Side-chain replacements in a minibinder for biotin--[acetyl-CoA-carboxylase] ligase

The target is biotin--[acetyl-CoA-carboxylase] ligase from Phoenicibacter congonensis.

Target sequence: MLVDSWNVQWFDETPSTNVEVKNRINEGVAPGYVAVGRKQTSGYGMRGHVWVSPVGGLYFSLLLQPTLPPEQLSEIPMRVARAVMEGLQPLSIEELTIKPQNDIVLKRSYSPDSETREKLVGISTEIYKERLCVGIGVNVFHPEDEKEPTGANIPVYLEDFNTRELSLETVLNAVLPVLNAKLVV

Starting binder sequence: MKTFKTKKEAVKYIQEKLDELKEEHDVDQDVSEISDDIEDLKANLILLEANGGSDIEAFDELIKEAREILE

This is the structural model for those sequences.
Amino acid sequence: MLVDSWNVQWFDETPSTNVEVKNRINEGVAPGYVAVGRKQTSGYGMRGHVWVSPVGGLYFSLLLQPTLPPEQLSEIPMRVARAVMEGLQPLSIEELTIKPQNDIVLKRSYSPDSETREKLVGISTEIYKERLCVGIGVNVFHPEDEKEPTGANIPVYLEDFNTRELSLETVLNAVLPVLNAKLVV
Amino acid sequence: MKTFKTKKEAVKYIQEKLDELKEEHDVDQDVSEISDDIEDLKANLILLEANGGSDIEAFDELIKEAREILE
């Protein structure tokens, strides 16, 4: 088990759930804190990569304590992606796969040579004051003002191929138990 | 400014410079806060390299952070 229990805090809006985790680290909060945002105004992925975060998606970040030796830290992004994909797969009629190293995409349109991919999840990992901050963005519901894609990633939304009744809470509750049971950091 | 063929080479070079700085800091018996910042940065370099490293903006931000510590 990664933590005894998750301490989840919901935000209607935040600059970034990663920032909320960093603030909790500065306050001395124990591993197991989860910041969940319904909207991010300055969402980011790996070290400054913009993550557009309109209402409709599930944006959450985990405060964790890494325990792996430094030479094994490189395994963490893929370990996170595998656990998230395992939690999400039962919710999706489409087969999911990992675009190395930290994106979860639909397998139907992914190959190593693809110029585009249908992206469902983005994942970031960051060390801050010797804690691990894991940021996860899941495209659950379509936003009201959907923008045209600006890169190779075409956003897809879980509501378009879900297997059961869907809410941000059901998605979060599908993923957090798998992270706790399977993730080693 | 030094140029590199790949991001892997840039990450390796920066890690070596941070190791040199940490050794100097430990000899001077400075505050452990600086040593912790160096360790955070080294760990984040490893995480960035693992992500495939094609993200120029993420790499530039990490370099900026490294430069602030090295100065």
């Amino acid at each position: 088990m990664l933590v005894d229990s998750w301490n989840v805090q919901w935000f209607d809006e935040t600059p970034s759930t990663n920032v909320e985790v960093k603030n909790r680290i500065n306050e001395g909060v124990a591993p197991g804190y989860v910041a969940v945002g319904r909207k991010q105004t300055s969402g980011y992925g790996m070290r400054g990569h913009v993550w557009v975060s309109p209402v409709g998606g599930l944006y959450f970040s985990l405060l964790l304590q890494p325990t792996l030796p430094p030479e094994q830290l490189s395994e963490i992004p893929m370990r996170v992606a595998r656990a998230v994909m395992e939690g999400l797969q039962p919710l999706s009629i489409e087969e999911l796969t990992i675009k190395p190293q930290n994106d979860i995409v639909l397998k139907r349109s992914y190959s190593p040579d693809s110029e585009t991919r249908e992206k469902l999840v983005g994942i970031s990992t960051e060390i801050y004051k010797e804690r691990l901050c894991v940021g996860i963005g899941v495209n659950v519901f379509h936003p009201e003002d959907e923008k045209e894609p600006t890169g190779a990633n075409i956003p897809v939304y879980l509501e378009d191929f879900n297997t059961r009744e869907l809410s941000l809470e059901t998605v979060l509750n599908a993923v957090l138990p798998v992270l706790n049971a399977k993730l080693v950091v | 400014m030094k140029t590199f063929k790949t991001k892997k080479e840039a990450v390796k070079y920066i890690q070596e410079k941070l190791d040199e700085l940490k050794e100097e800091h430990d000899v001077d018996q400075d505050v452990s806060e600086i040593s912790d910042d160096i360790e955070d940065l080294k760990a984040n370099l490893i995480l960035l390299e693992a992500n495939g490293g094609s993200d120029i903006e993420a790499f530039d931000e990490l370099i900026k952070e490294a430069r602030e510590i090295l100065e």

Nothing here rests on a binding measurement; every structure and effect is predicted.

Trial 1. The starting binder cannot be placed reliably on the target, so Leu47, in its second helix, has no known partners. What does Leu47→Tyr do?

Prediction: The replacement is disfavored by the calculation. The placement stays uncertain, leaving no contacts to explain why, and the starting design is kept.

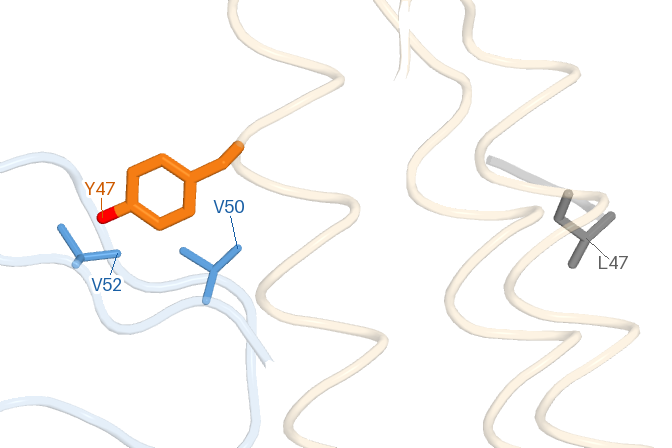
Binder Leu47→Tyr near target Val50 and Val52, with the binders superposed, the old side chain gray, the new one orange and target residues blue. These views use one predicted model apiece and draw its polar contacts as dashes; the discussion ignores those that don't recur across predictions.

Trial 2. Binder Gly53 lies in a loop, also without known partners. How does Gly53→Leu compare with the start?

Prediction: It is superior by the score and becomes the best design so far. The binder can now be placed, though Leu53 makes no consistent contact with the target. Leucine allows fewer backbone conformations than glycine, so it may help by steadying the loop.

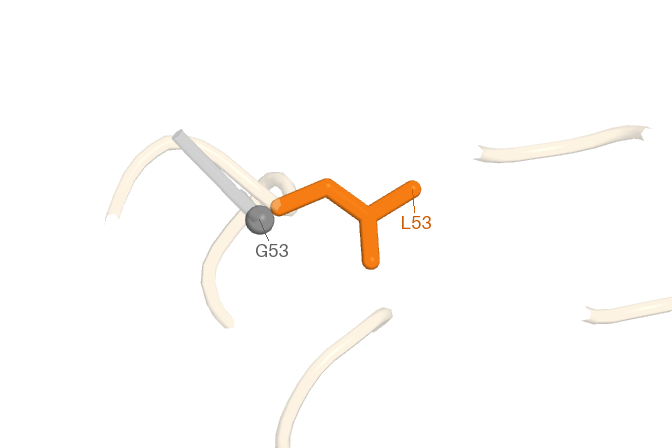
Binder Gly53→Leu, with no target residue close enough to draw.

Trial 3. Asp19, in the binder's first helix, has no regular partner on the target. What follows from Asp19→Glu, which lengthens the side chain and keeps its charge?

Prediction: Predicted affinity decreases, and the binder's position becomes uncertain. The contacts do not explain this.

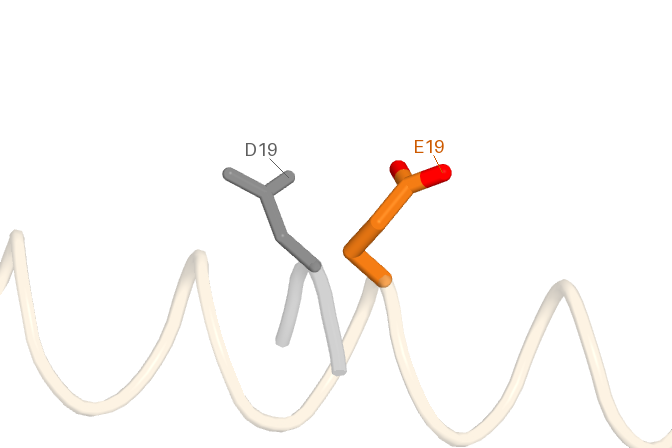
Binder Asp19→Glu, with no target residue in range.

Trial 4. Gln15, in the same helix, also lacks a lasting target contact. What is the effect of Gln15→Tyr?

Prediction: The replacement is predicted to be about neutral and is not kept. The ring finds no stable partner either, which probably explains the indifference.

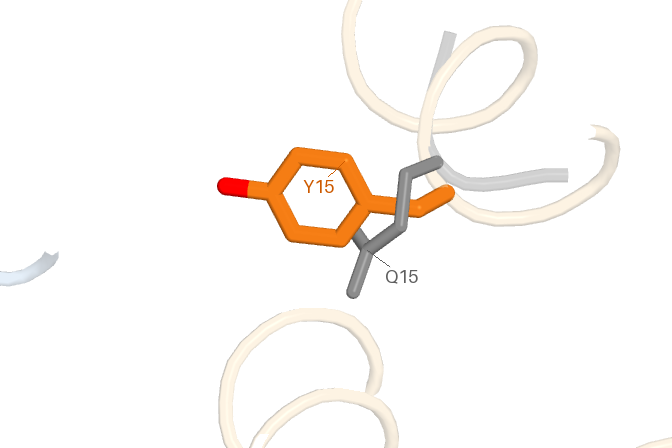
Binder Gln15→Tyr, with no target residue nearby.

Trial 5. Ala58, in the binder's third helix, rests against target Met46 and Arg47. How does Ala58→Gly fare?

Prediction: It is inferior by the score, with no dependable placement. Glycine removes the contacting methyl group and tends to loosen helices; either could be responsible.

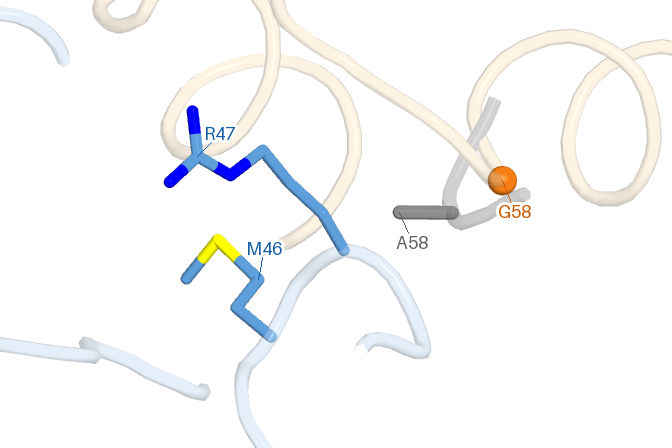
Binder Ala58→Gly beside target Met46 and Arg47.

Trial 6. Binder Glu33 is a loop residue with no persistent target contact. What happens when Glu33→Asn removes its charge?

Prediction: Predicted affinity is essentially unchanged, and glutamate stays. Asn33 has no regular partner either, suggesting that the charge matters little in this arrangement.

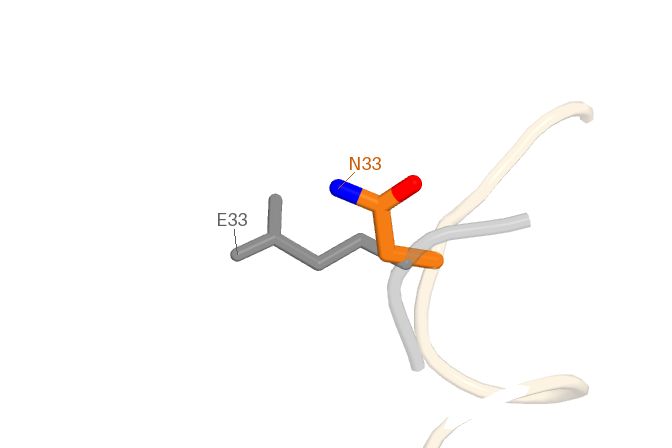
Binder Glu33→Asn, with no target residue close enough to show.

Trial 7. Leu48, in the binder's second helix, grazes target Met46. What comes of Leu48→Ile?

Prediction: The calculation disfavors it, and the binder loses its defined position. Isoleucine branches nearer the backbone, which may suit the helix or its packing less well.

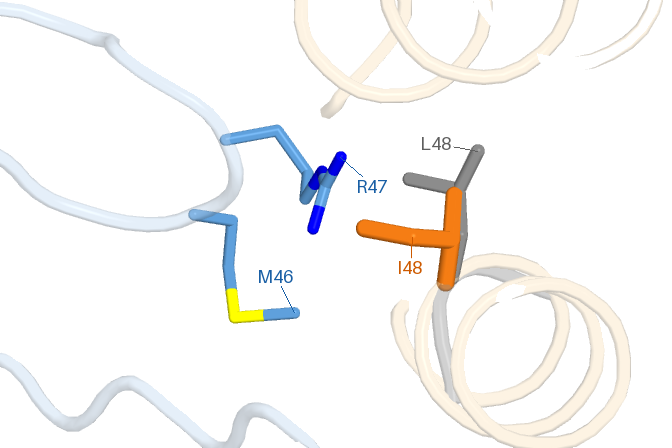
Binder Leu48→Ile near target Met46 and Arg47.

Trial 8. Binder Leu47 now nestles against target Leu73, Pro77, Thr125, Glu126 and Ile127. What does Leu47→Phe do at this largely nonpolar patch?

Prediction: The replacement is predicted to be deleterious, and no reliable complex emerges. Phenylalanine is hydrophobic too, so its larger, flatter shape is the likely problem.

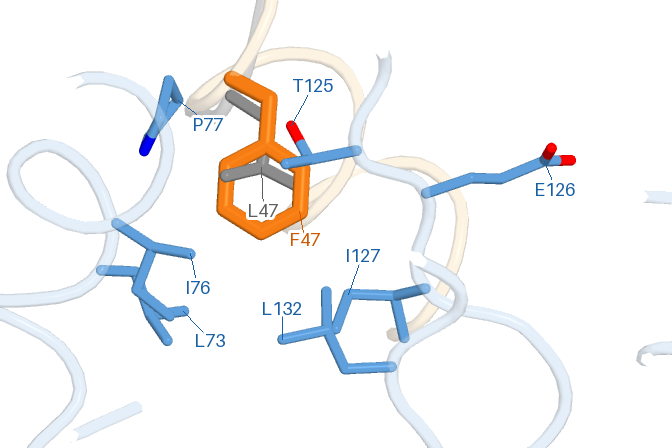
Binder Leu47→Phe among target Leu73, Ile76, Pro77, Thr125, Glu126, Ile127 and Leu132.

Trial 9. One helical turn away, binder Ala43 lies against target Ile127. What is the result of Ala43→Glu?

Prediction: Predicted affinity decreases sharply, and the placement becomes unreliable. A long, charged side chain probably cannot fit where a methyl group met a hydrophobic surface, and burying its carboxylate would be costly.

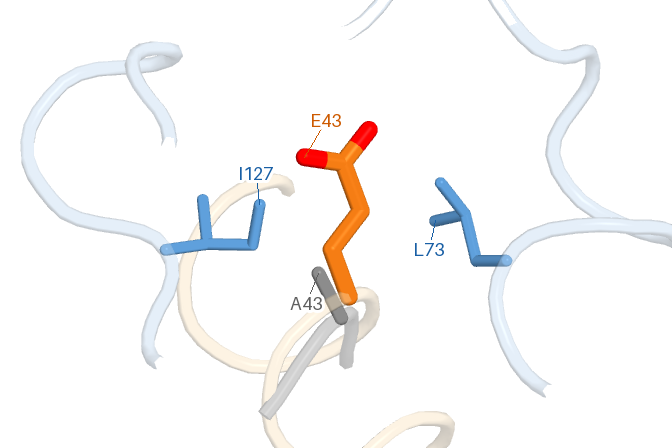
Binder Ala43→Glu beside target Leu73 and Ile127.

Trial 10. Leu62, in the binder's third helix, leans on target Arg47. How does Leu62→Ile compare?

Prediction: The variant is inferior by the score and cannot be positioned with confidence. The two side chains are the same size, so the altered branching may disturb this contact or the binder's own packing.

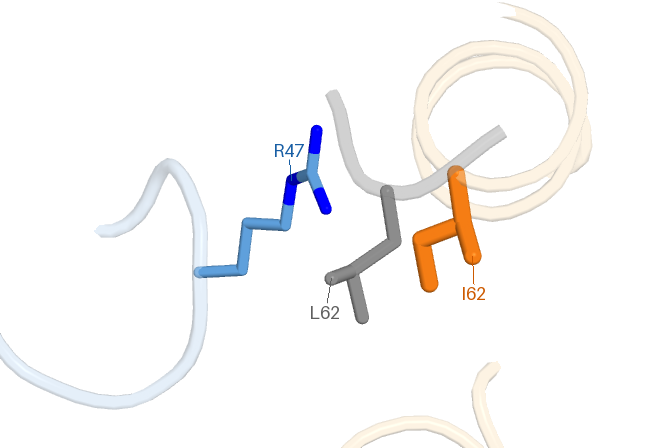
Binder Leu62→Ile next to target Arg47.

Trial 11. With Leu53 present, binder Leu47 contacts target Leu73, Pro77 and Thr125 through Ile127. What does Leu47→Tyr do in this background?

Prediction: It is strongly disfavored by the calculation, and the binder's position is no longer clear. Both aromatic residues tried here fare worse than leucine, suggesting limited room for a ring. Tyrosine's hydroxyl may add the cost of burying a polar group.

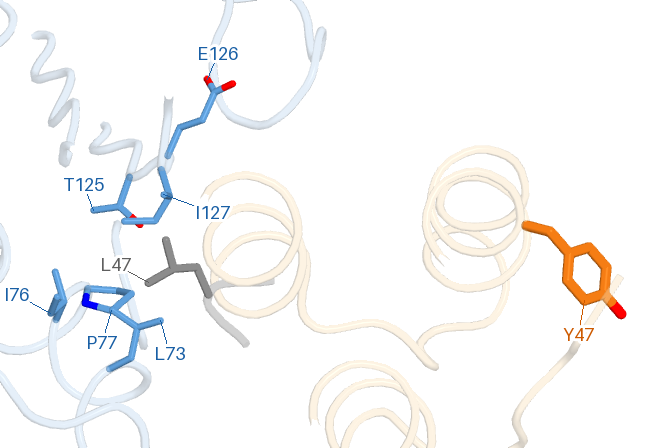
Binder Leu47→Tyr, superposed on the earlier complex, among target Leu73, Ile76, Pro77, Thr125, Glu126 and Ile127.

Trial 12. Ile34, in the loop between the binder's first two helices, makes no consistent target contact. What follows from Ile34→Tyr?

Prediction: Predicted affinity increases greatly, and the variant, carrying Leu53 and Tyr34, becomes the best design so far. Tyr34 only brushes target Lys22, Glu126 and Tyr128, but the binder repositions. Its Gln29 forms a main-chain hydrogen bond with target Trp51, while its Asp30 hydrogen-bonds to target Ser16 and lies against Asn18.

Binder Asp55 lets go of target His49, and binder Asp36 moves away from the like charge of target Glu130. The gain probably comes more from this reseating than from the ring's own light contacts.

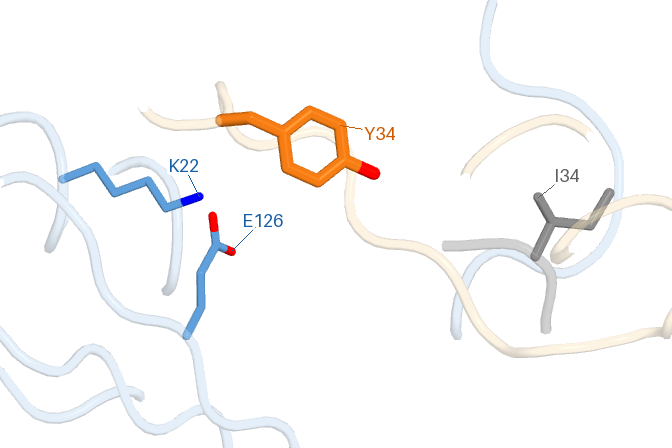
Binder Ile34→Tyr near target Lys22 and Glu126, with the old binder superposed on the new.

Trial 13. In the same loop, binder Val27 makes a glancing contact with target His49. What is the effect of Val27→Leu?

Prediction: The variant is far inferior by the score. Leu27 holds no target contact, and the binder shifts. Its Leu62 returns to target Arg47 and its Asp55 to His49, but the Gln29 and Asp30 contacts just described are lost, and Asp36 again approaches target Glu130. Valine's compact shape may help the loop keep its favored conformation.

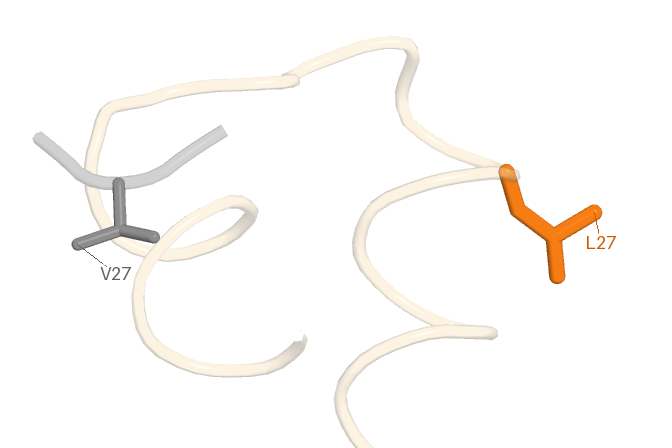
Binder Val27→Leu, with the binders superposed and no target residue in range.

Trial 14. Binder Glu33 now hydrogen-bonds through its backbone to target Lys22. How does the shorter side chain of Glu33→Asp fare?

Prediction: This replacement is predicted to be strongly deleterious. The bond to Lys22 survives, but the binder moves. Its Asn51 meets target Asn102, while its Gln29 loses the bond to target Trp51 and its Ser32 leaves target Asn18 and Val19.

Aspartate may alter the loop's preferred shape. The similarly short asparagine was neutral before Tyr34 arrived, so any sensitivity to length may be specific to the newer arrangement.

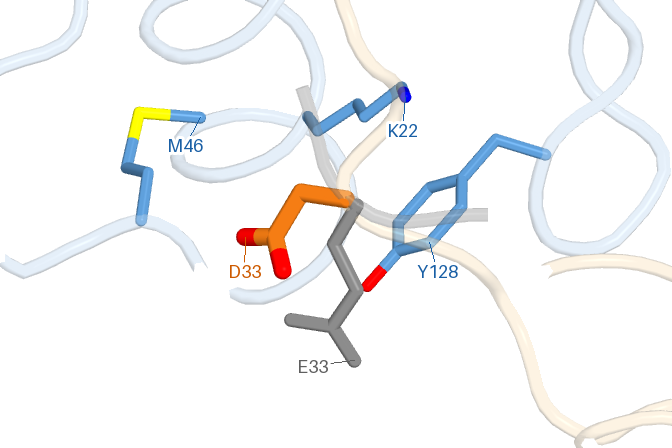
Binder Glu33→Asp near target Lys22, Met46 and Tyr128.

Trial 15. Binder Val31 is tucked against target Pro15, Ser42 and Met46. What comes of Val31→Trp?

Prediction: The calculation strongly disfavors it. The tryptophan keeps no regular target contact, and the binder slides. Its Ser54 and Asp55 hydrogen-bond to target Gln101 and His49, respectively, but the Gln29 and Asp30 contacts with target Trp51, Ser16 and Asn18 disappear, and binder Asp36 nears target Glu130. The ring is probably too large for valine's niche.

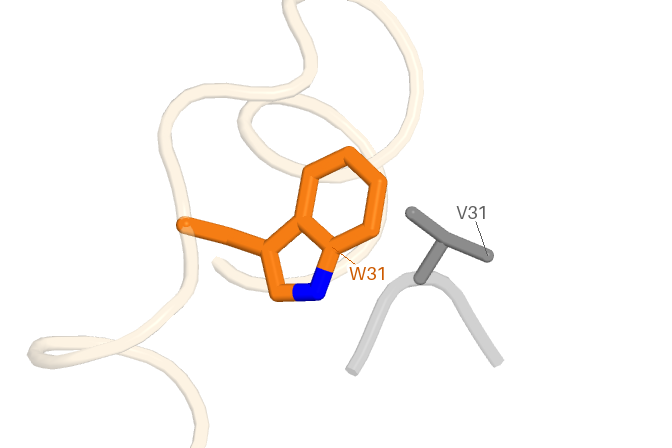
Binder Val31→Trp, with the binders superposed and no target residue close enough to draw.

The best design overall carries Ile34→Tyr + Gly53→Leu. It is far superior to the start by the score, and its interface is predicted with confidence.

Final binder sequence: MKTFKTKKEAVKYIQEKLDELKEEHDVDQDVSEYSDDIEDLKANLILLEANGLSDIEAFDELIKEAREILE

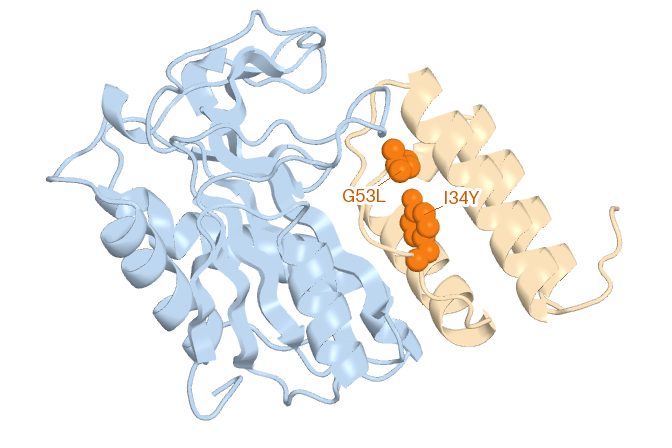
The whole final complex, with the target pale blue, the binder pale orange and the side chains that differ from the start as orange spheres.

The predictions favor a binder that grips this target with a loop and a helix. In the loop, the backbone of Gln29 pairs with target His49 and Trp51, and compact, nonpolar Val31 fits against target Pro15, Ser42 and Met46. Polar side chains surround them: binder Asp26 bonds to target His49, Asp30 to Ser16 and Ser32 to Lys22, while binder Asp28 forms a salt bridge with target Lys119. These polar residues were never varied, so their individual worth is unknown.

In the second helix, the predictions favor small Ala43 against target Ile127 and aliphatic Leu47 against target Leu73, Pro77, Thr125 and Glu126. Binder Ile46 and Ala50 extend this nonpolar face, and binder Asp40 and Asn44 hydrogen-bond to the target backbone at Ile127, Lys129 and Glu130. Tyr34 and Leu53 appear to help indirectly, by setting how the binder sits.

The calculations argue against rings at binder positions 31 and 47, glutamate at 43, and even the conservative Val27→Leu and Glu33→Asp. Above all, they favor keeping the loop seated on target Trp51, since the contacts gained elsewhere never made up for dislodging it.